# Designing a minibinder against the tRNA deaminase TadA

The target is TadA, the tRNA(Arg) A34 adenosine deaminase of Pseudomonadota: MTDLELLRQAVELARDNRARGFHPYGAVLARDGQVVATGVNEMVQTCDPSTHAEMQAIRAGTRAQGSASLAGHTMYASGMPCPMCLAALLNAGTARVVYAFDNQDAEPYGESSEGTYRRLGITLQPPPLPMDKLDTGITPAQMYGDAPWPHDRAGG

The starting design is an 89-residue helical minibinder: SDLEEVREIFEELLEVAEEAGNENLADMIRFSLESIDFYPSLEEVIRALRARLNIANSFAKNGTLDEEEVERLMRRFEEFERRYRHNHQ

Structure prediction before any mutation:
């Protein structure tokens, strides 16, 4: 699978989570273009502030491999990782990150981690590992707002 | 009903994931099934099942899920989608 195909899966997981009334975050962990693990935000269900989509994908992937190392893996995330998730990705030795929505995209909807980066005094210039934004064709309004989904019509 | 057919495919995919010991996929499918009434429309449920099948296909290609069972469920879902679209034109 391509980077864009894997990122679209992470975005669809996020959209699914939001459609069910949960936080709009999804992640896909992959190696050599193959899915190793997935995650969604589970903070509502678990009452655990660490259960971000990336964290859940890391936990599932490292457990499945019997190793804390994600060397050679790419994390595909619907939103740019927060500082907690970024630190976990660094600790795991993750090769790169690909994301669909940055903090500017998320800010109007209250879904930005920019405030947390600022409070911790962390900048991403340069990023601490390769990080790429790709456009999936889903707008921030479709992801975080009330804009219709491509298949949502009046009356279904 | 169309919802019951989609639910049945979700349930069969759950069985495939459980038999393979793929708890990450199994947990995701259980969550979808437990929350199925929270989806705003049947089209959202259909989209969710398609996303789970695409992920299942990736697991099958890396040998962590039964490829023949996933291909069978993919064909069954594609047949359902054709009937659904035909009936809603």
């Amino acid at each position: 699978m391509t980077d864009l195909e894997l990122l679209r899966q992470a975005v669809e997981l996020a959209r699914d989570n939001r459609a069910r009334g949960f936080h709009p975050y999804g992640a896909v962990l992959a190696r050599d273009g193959q899915v190793v693990a997935t995650g969604v935000n589970e903070m509502v269900q678990t009452c655990d502030p660490s259960t971000h989509a990336e964290m859940q994908a890391i936990r599932a992937g490292t457990r499945a491999q019997g190793s804390a190392s994600l060397a050679g893996h790419t994390m595909y995330a619907s939103g740019m990782p927060c500082p907690m998730c970024l630190a976990a990705l660094l600790n795991a030795g993750t090769a790169r990150v690909v994301y669909a929505f940055d903090n500017q995209d998320a800010e109007p909807y209250g879904e930005s981690s920019e405030g947390t980066y600022r409070r911790l005094g962390i900048t991403l210039q340069p990023p601490p590992l390769p990080m790429d934004k790709l456009d999936t064709g889903i707008t921030p309004a479709q992801m975080y707002g009330d804009a219709p989904w491509p298949h949502d019509r009046a009356g279904g | 009903s169309d919802l019951e057919e989609v639910r049945e495919i979700f349930e069969e995919l759950l069985e495939v994931a459980e038999e393979a010991g793929n708890e990450n996929l199994a947990d995701m499918i259980r969550f979808s099934l437990e929350s199925i009434d929270f989806y705003p429309s049947l089209e959202e449920v259909i989209r969710a099942l398609r996303a789970r099948l695409n992920i299942a296909n990736s697991f099958a290609k890396n040998g962590t899920l039964d490829e023949e069972e996933v291909e069978r469920l993919m064909r069954r879902f594609e047949e359902f989608e054709r009937r659904y679209r035909h009936n809603h034109q």

The site spans a target helix, where L13 and A19 lie among the charged E12, R15, D16 and R20, a strand running from Q34 to T38, and a loop near the C-terminus. The binder meets it with helices 2 and 3 and the loop between them. All structures here are predicted, and every change in binding is a computational estimate, not a measurement. Each trial mutates the parent sequence, the best design so far, and is compared with it.

Trial 1. P40W makes predicted binding much weaker. In the binder's loop, P40 rests against target A19, and the variant has no reliable pose. Tryptophan may be too bulky here, or the loop may need proline's rigidity.

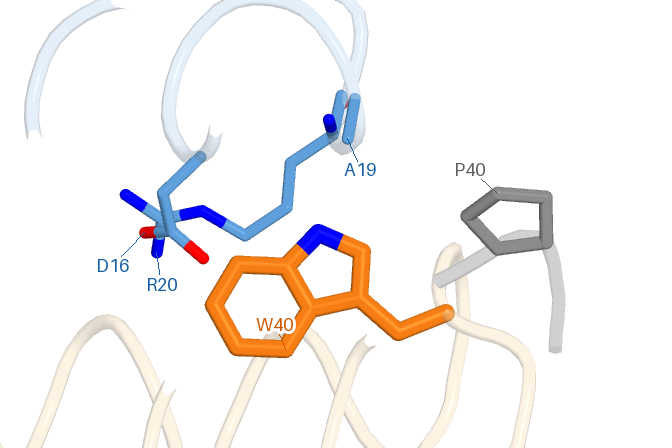
P40W overlaid on the parent's pose near target D16, A19 and R20, with the old side chain gray, the new one orange and target residues blue. Here and below, any dashes link polar atoms that lie close in one sampled model; some don't hold up in repeat predictions, and the text doesn't count them.

Trial 2. E44D and R47G together leave predicted binding about the same. On binder helix 3, E44 sits near the like-charged target D152, whereas D44 forms a salt bridge with target R15 and touches A19. Glycine removes R47's possible repulsion with R15 but also its packing on target H151, so gains and losses may cancel.

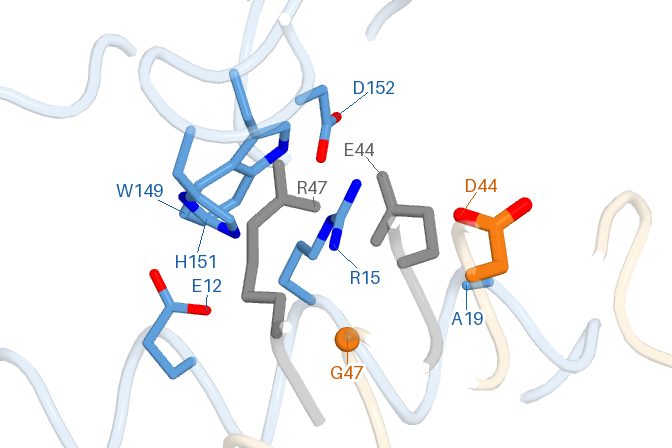
E44D and R47G near target R15, A19, H151 and D152.

Trial 3. E44K comes out far behind in the prediction. Lysine might seem a good partner for target D152, but no dependable pose emerges. Since aspartate here can reach target R15, a positive charge may be repelled by that arginine.

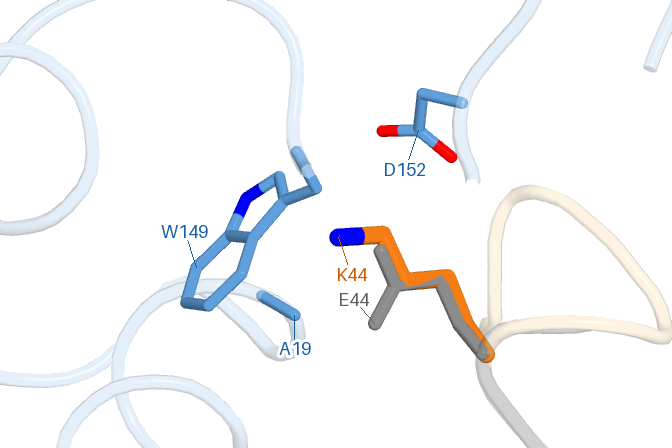
E44K overlaid on the parent's pose near target A19, W149 and D152.

Trial 4. With E43D, predicted binding is essentially unchanged. The shorter acid on helix 3 loses its salt bridge to target R153. Meanwhile binder R50 pairs with target D152, perhaps compensating, and binder R85 nears the like-charged R153.

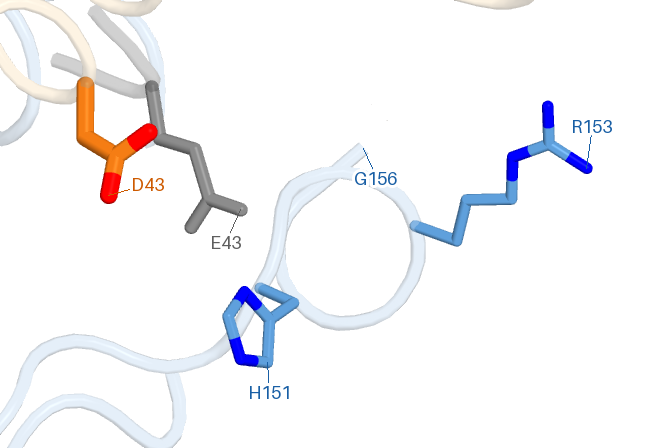
E43D near target H151 and R153.

Trial 5. F31Y with P40I gives a poorer predicted binder. In the parent sequence, F31 on helix 2 lies against target R20 and Q45, with a backbone hydrogen bond to R20, and P40 touches target A19. The variant cannot be placed with confidence, and this trial alone cannot separate the two mutations.

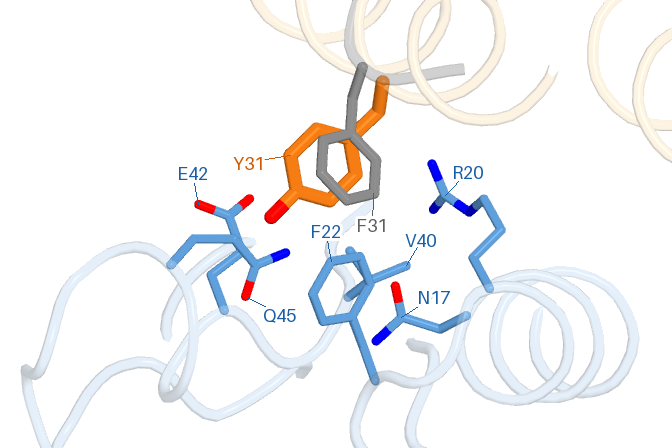
F31Y overlaid on the parent's pose near target R20, F22 and Q45.

Trial 6. A51T makes predicted binding much stronger. From the middle of helix 3, alanine only grazes target E12, while threonine packs against both E12 and L13. Its small branched side chain probably fills a gap, outweighing the loss of binder F31's backbone hydrogen bond to target R20. A51T enters the parent sequence.

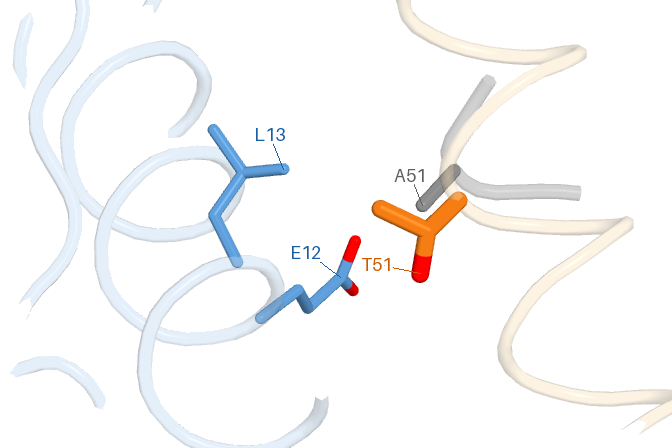
A51T beside target E12 and L13.

Trial 7. F31Y, now alone, comes out level in the prediction. Phenylalanine packs against target R20, F22 and Q45, while tyrosine merely brushes R20 and E42, so this packing seems dispensable. That makes P40I the likelier cause of the loss in trial 5, although the parent sequence differs.

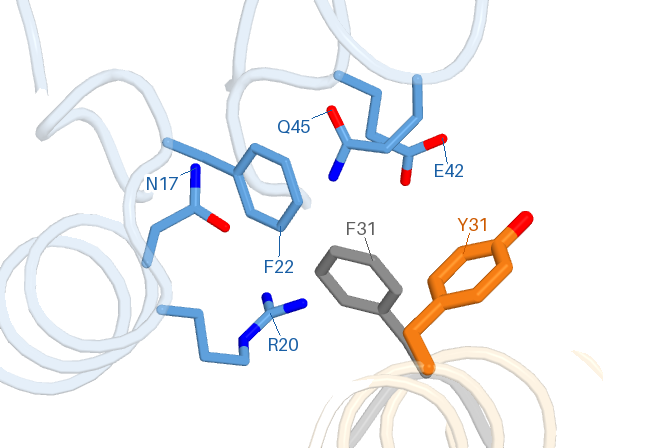
F31Y near target R20, F22, E42 and Q45.

Trial 8. F38W plus S58W is computed to be strongly unfavorable. Binder F38, on helix 2, only skims target A19 and R20, while S58, on helix 3, hydrogen-bonds to target Q9 and sits against V35. The variant has no trustworthy pose. Either tryptophan could crowd the interface, and S58W also removes a hydrogen-bonding hydroxyl.

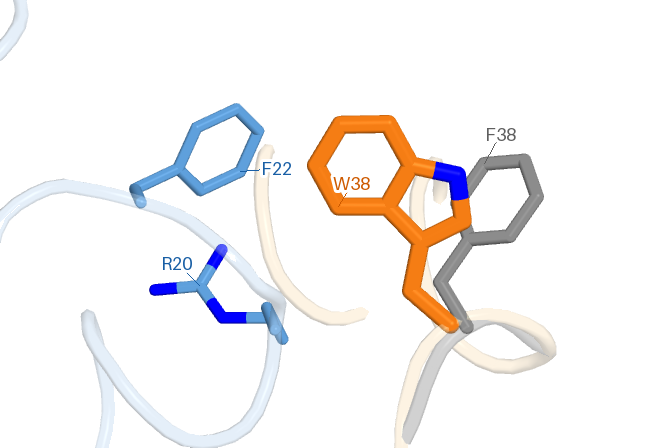
F38W overlaid on the parent's pose near target R20 and F22.

Trial 9. N24S with N54Y yields a far poorer predicted binder. On helix 2, serine keeps N24's hydrogen bonds to target T38 and its contact with A37, but no longer reaches A60. On helix 3, Y54 packs against target Q9, which N54 hardly meets. Binder M28 and F31 also gain contacts, so the contacts do not explain so large a loss.

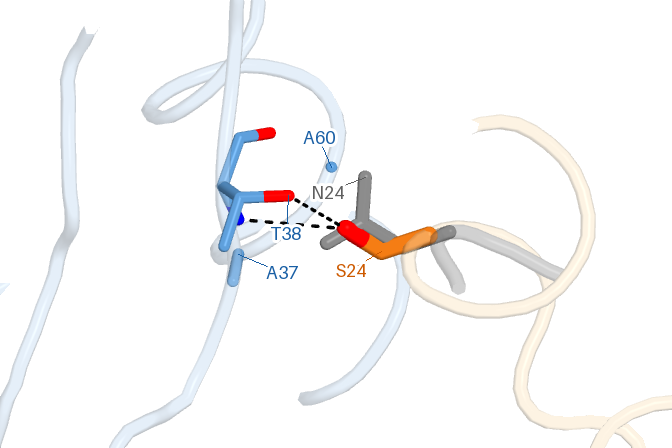
N24S near target A37, T38 and A60.

Trial 10. A48K and T51Y together make predicted binding much weaker. On helix 3, A48 lightly touches target D16 and T51 fits against E12 and L13, but the variant finds no convincing pose. Tyrosine may overfill the space that suits threonine, or lysine may crowd the target helix.

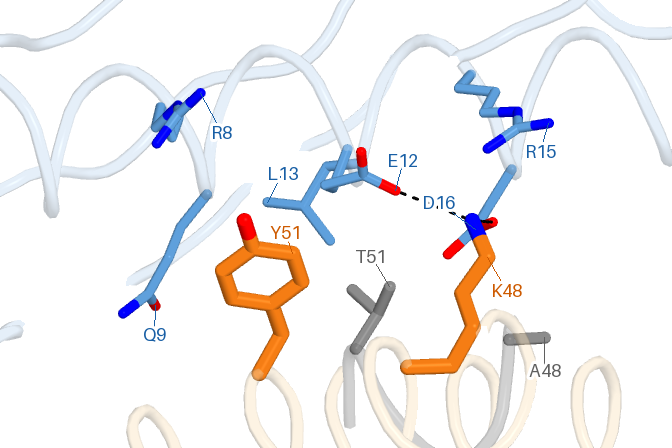
A48K and T51Y near target E12, L13, R15 and D16.

Trial 11. A48E with E78D falls far behind in the prediction. Binder position 78, on helix 4, makes no lasting target contact either way. E48 gains a salt bridge to target R20 but presses against the like-charged D16. Binder Y39 loses its hold on D16, while T51 gains a hydrogen bond to it. Crowding one acid against another and displacing Y39 plausibly cost more than the new bonds return.

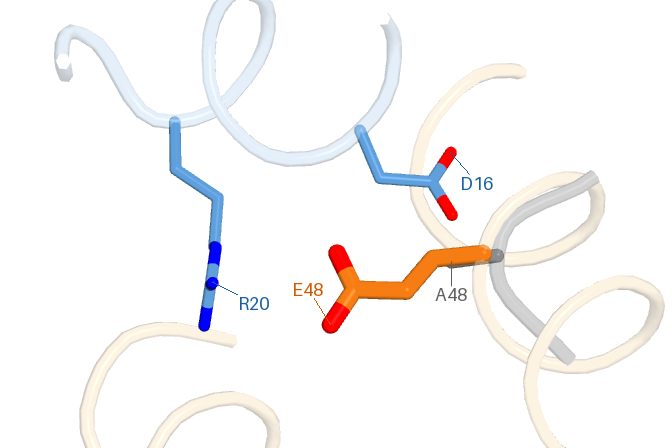
A48E beside target D16 and R20.

Trial 12. M28L with F38R is computed to be favorable. Both helix 2 positions go from glancing contact to real packing: L28 against target L13, and R38 against target R20 and F22. Binder F31 also settles against target E42. Leucine suits a hydrophobic neighbor, and arginine's long, flat side chain can lie along an aromatic ring or another arginine. Neither can be credited alone, and both are carried forward.

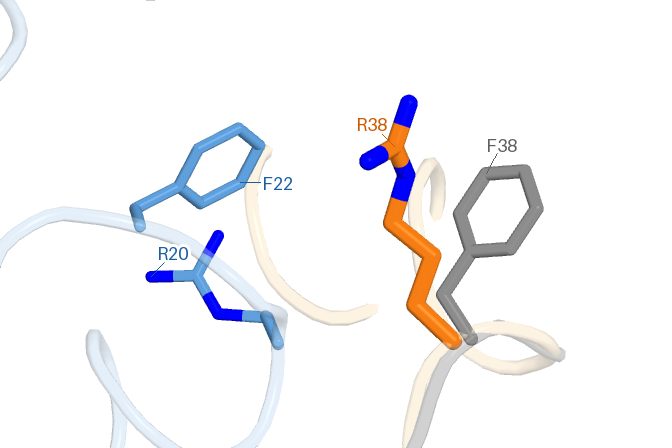
F38R beside target R20 and F22.

Trial 13. After L28K and R47F, predicted binding is much weaker. K28 leaves target L13 for G39 and V40. F47 packs against target E12 and R15, removing R47's like-charge pairing with R15, and binder E44 gains contact with target A19. Replacing a hydrophobic contact with a charged side chain is a plausible cause, though F47 may contribute.

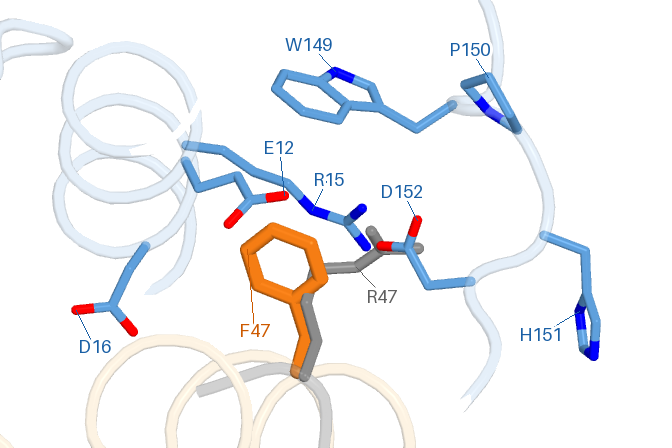
R47F near target E12, R15 and D16.

Trial 14. Y39R comes out behind in the prediction. From the binder's loop, tyrosine hydrogen-bonds to target D16 and R20 and packs against both, as well as A19. Arginine forms a salt bridge with D16 but puts positive charge beside R20. Binder S35 loses its hydrogen bond to R20, and R38 its packing on R20 and F22, despite gains farther away. A neutral hydroxyl seems better suited to serving both target charges.

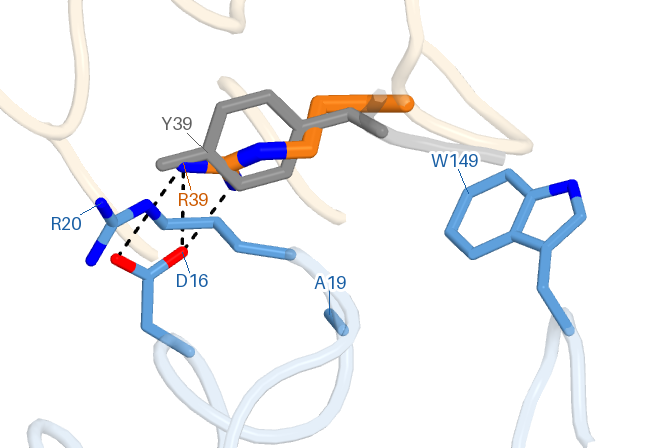
Y39R near target D16, A19 and R20.

Trial 15. S32M with R52A gives a better predicted binder. On helix 2, S32 grazes target R20, and M32 only grazes R20 and D16. On helix 3, alanine gives up R52's salt bridge with D16 but also ends its closeness to the like-charged R20. Relief of that repulsion may explain the gain, though neither mutation is tested alone. Both join the parent sequence.

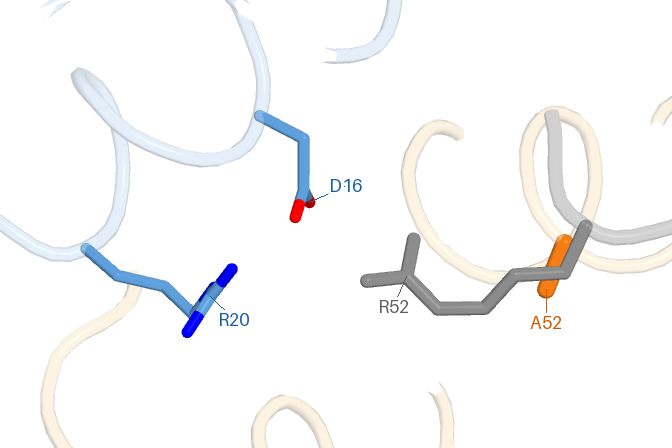
R52A near target D16 and R20.

Trial 16. R50M with R85M makes no appreciable difference to predicted binding. Position 50, on helix 3, shifts its packing from target A154 to D152. Position 85, on helix 4, brushes target R153 and G155 before, and only G155 after. These peripheral contacts appear to matter little, and the parent sequence stays.

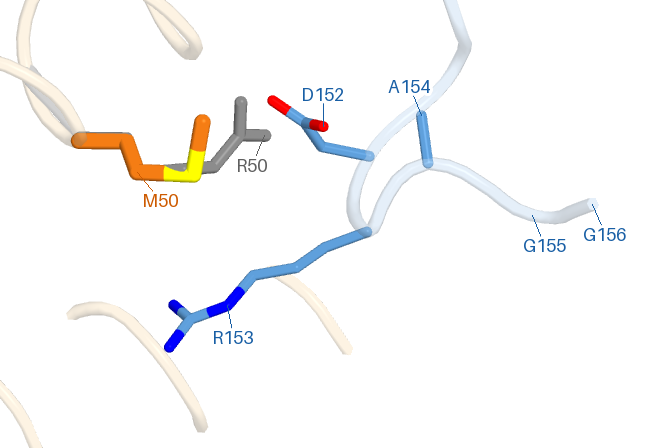
R50M near target D152, R153 and A154.

The best design overall comes from trial 15 and carries M28L, S32M, F38R, A51T and R52A. Its predicted binding is much stronger than the starting design's, with a confidently modelled interface: SDLEEVREIFEELLEVAEEAGNENLADLIRFMLESIDRYPSLEEVIRALRTALNIANSFAKNGTLDEEEVERLMRRFEEFERRYRHNHQ

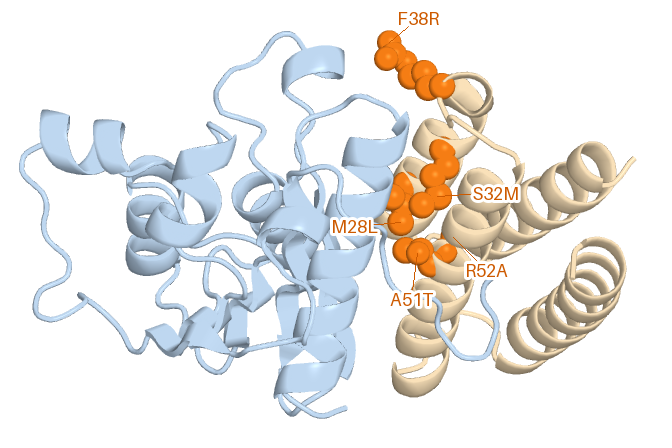
The final complex, with the target pale blue, the binder pale orange and side chains that differ from the start as orange spheres.

The predictions favor modestly sized side chains that fit closely around target E12 and L13: threonine at binder position 51, with L28 and I55 alongside. Along the target strand, the best design uses N24 and N62 for backbone hydrogen bonds and F59 for packing, while the small S58 touches V35 and bonds to Q9.

At target D16 and R20, the predictions favor binder Y39, which hydrogen-bonds to both, supported by S35 and R38, with alanine at 48 and 52. A salt bridge to one of this pair seems a poor bargain when it brings like charge against the other. An acid at binder position 44 suits target R15, while contacts with the target's C-terminal loop look flexible.

The predictions argue against replacing binder P40 with a bulky residue, lysine at 44 and arginine at 39. On the less certain evidence of paired mutations, they also disfavor large aromatics at 51, 54 or 58 and charges at 28 or 48.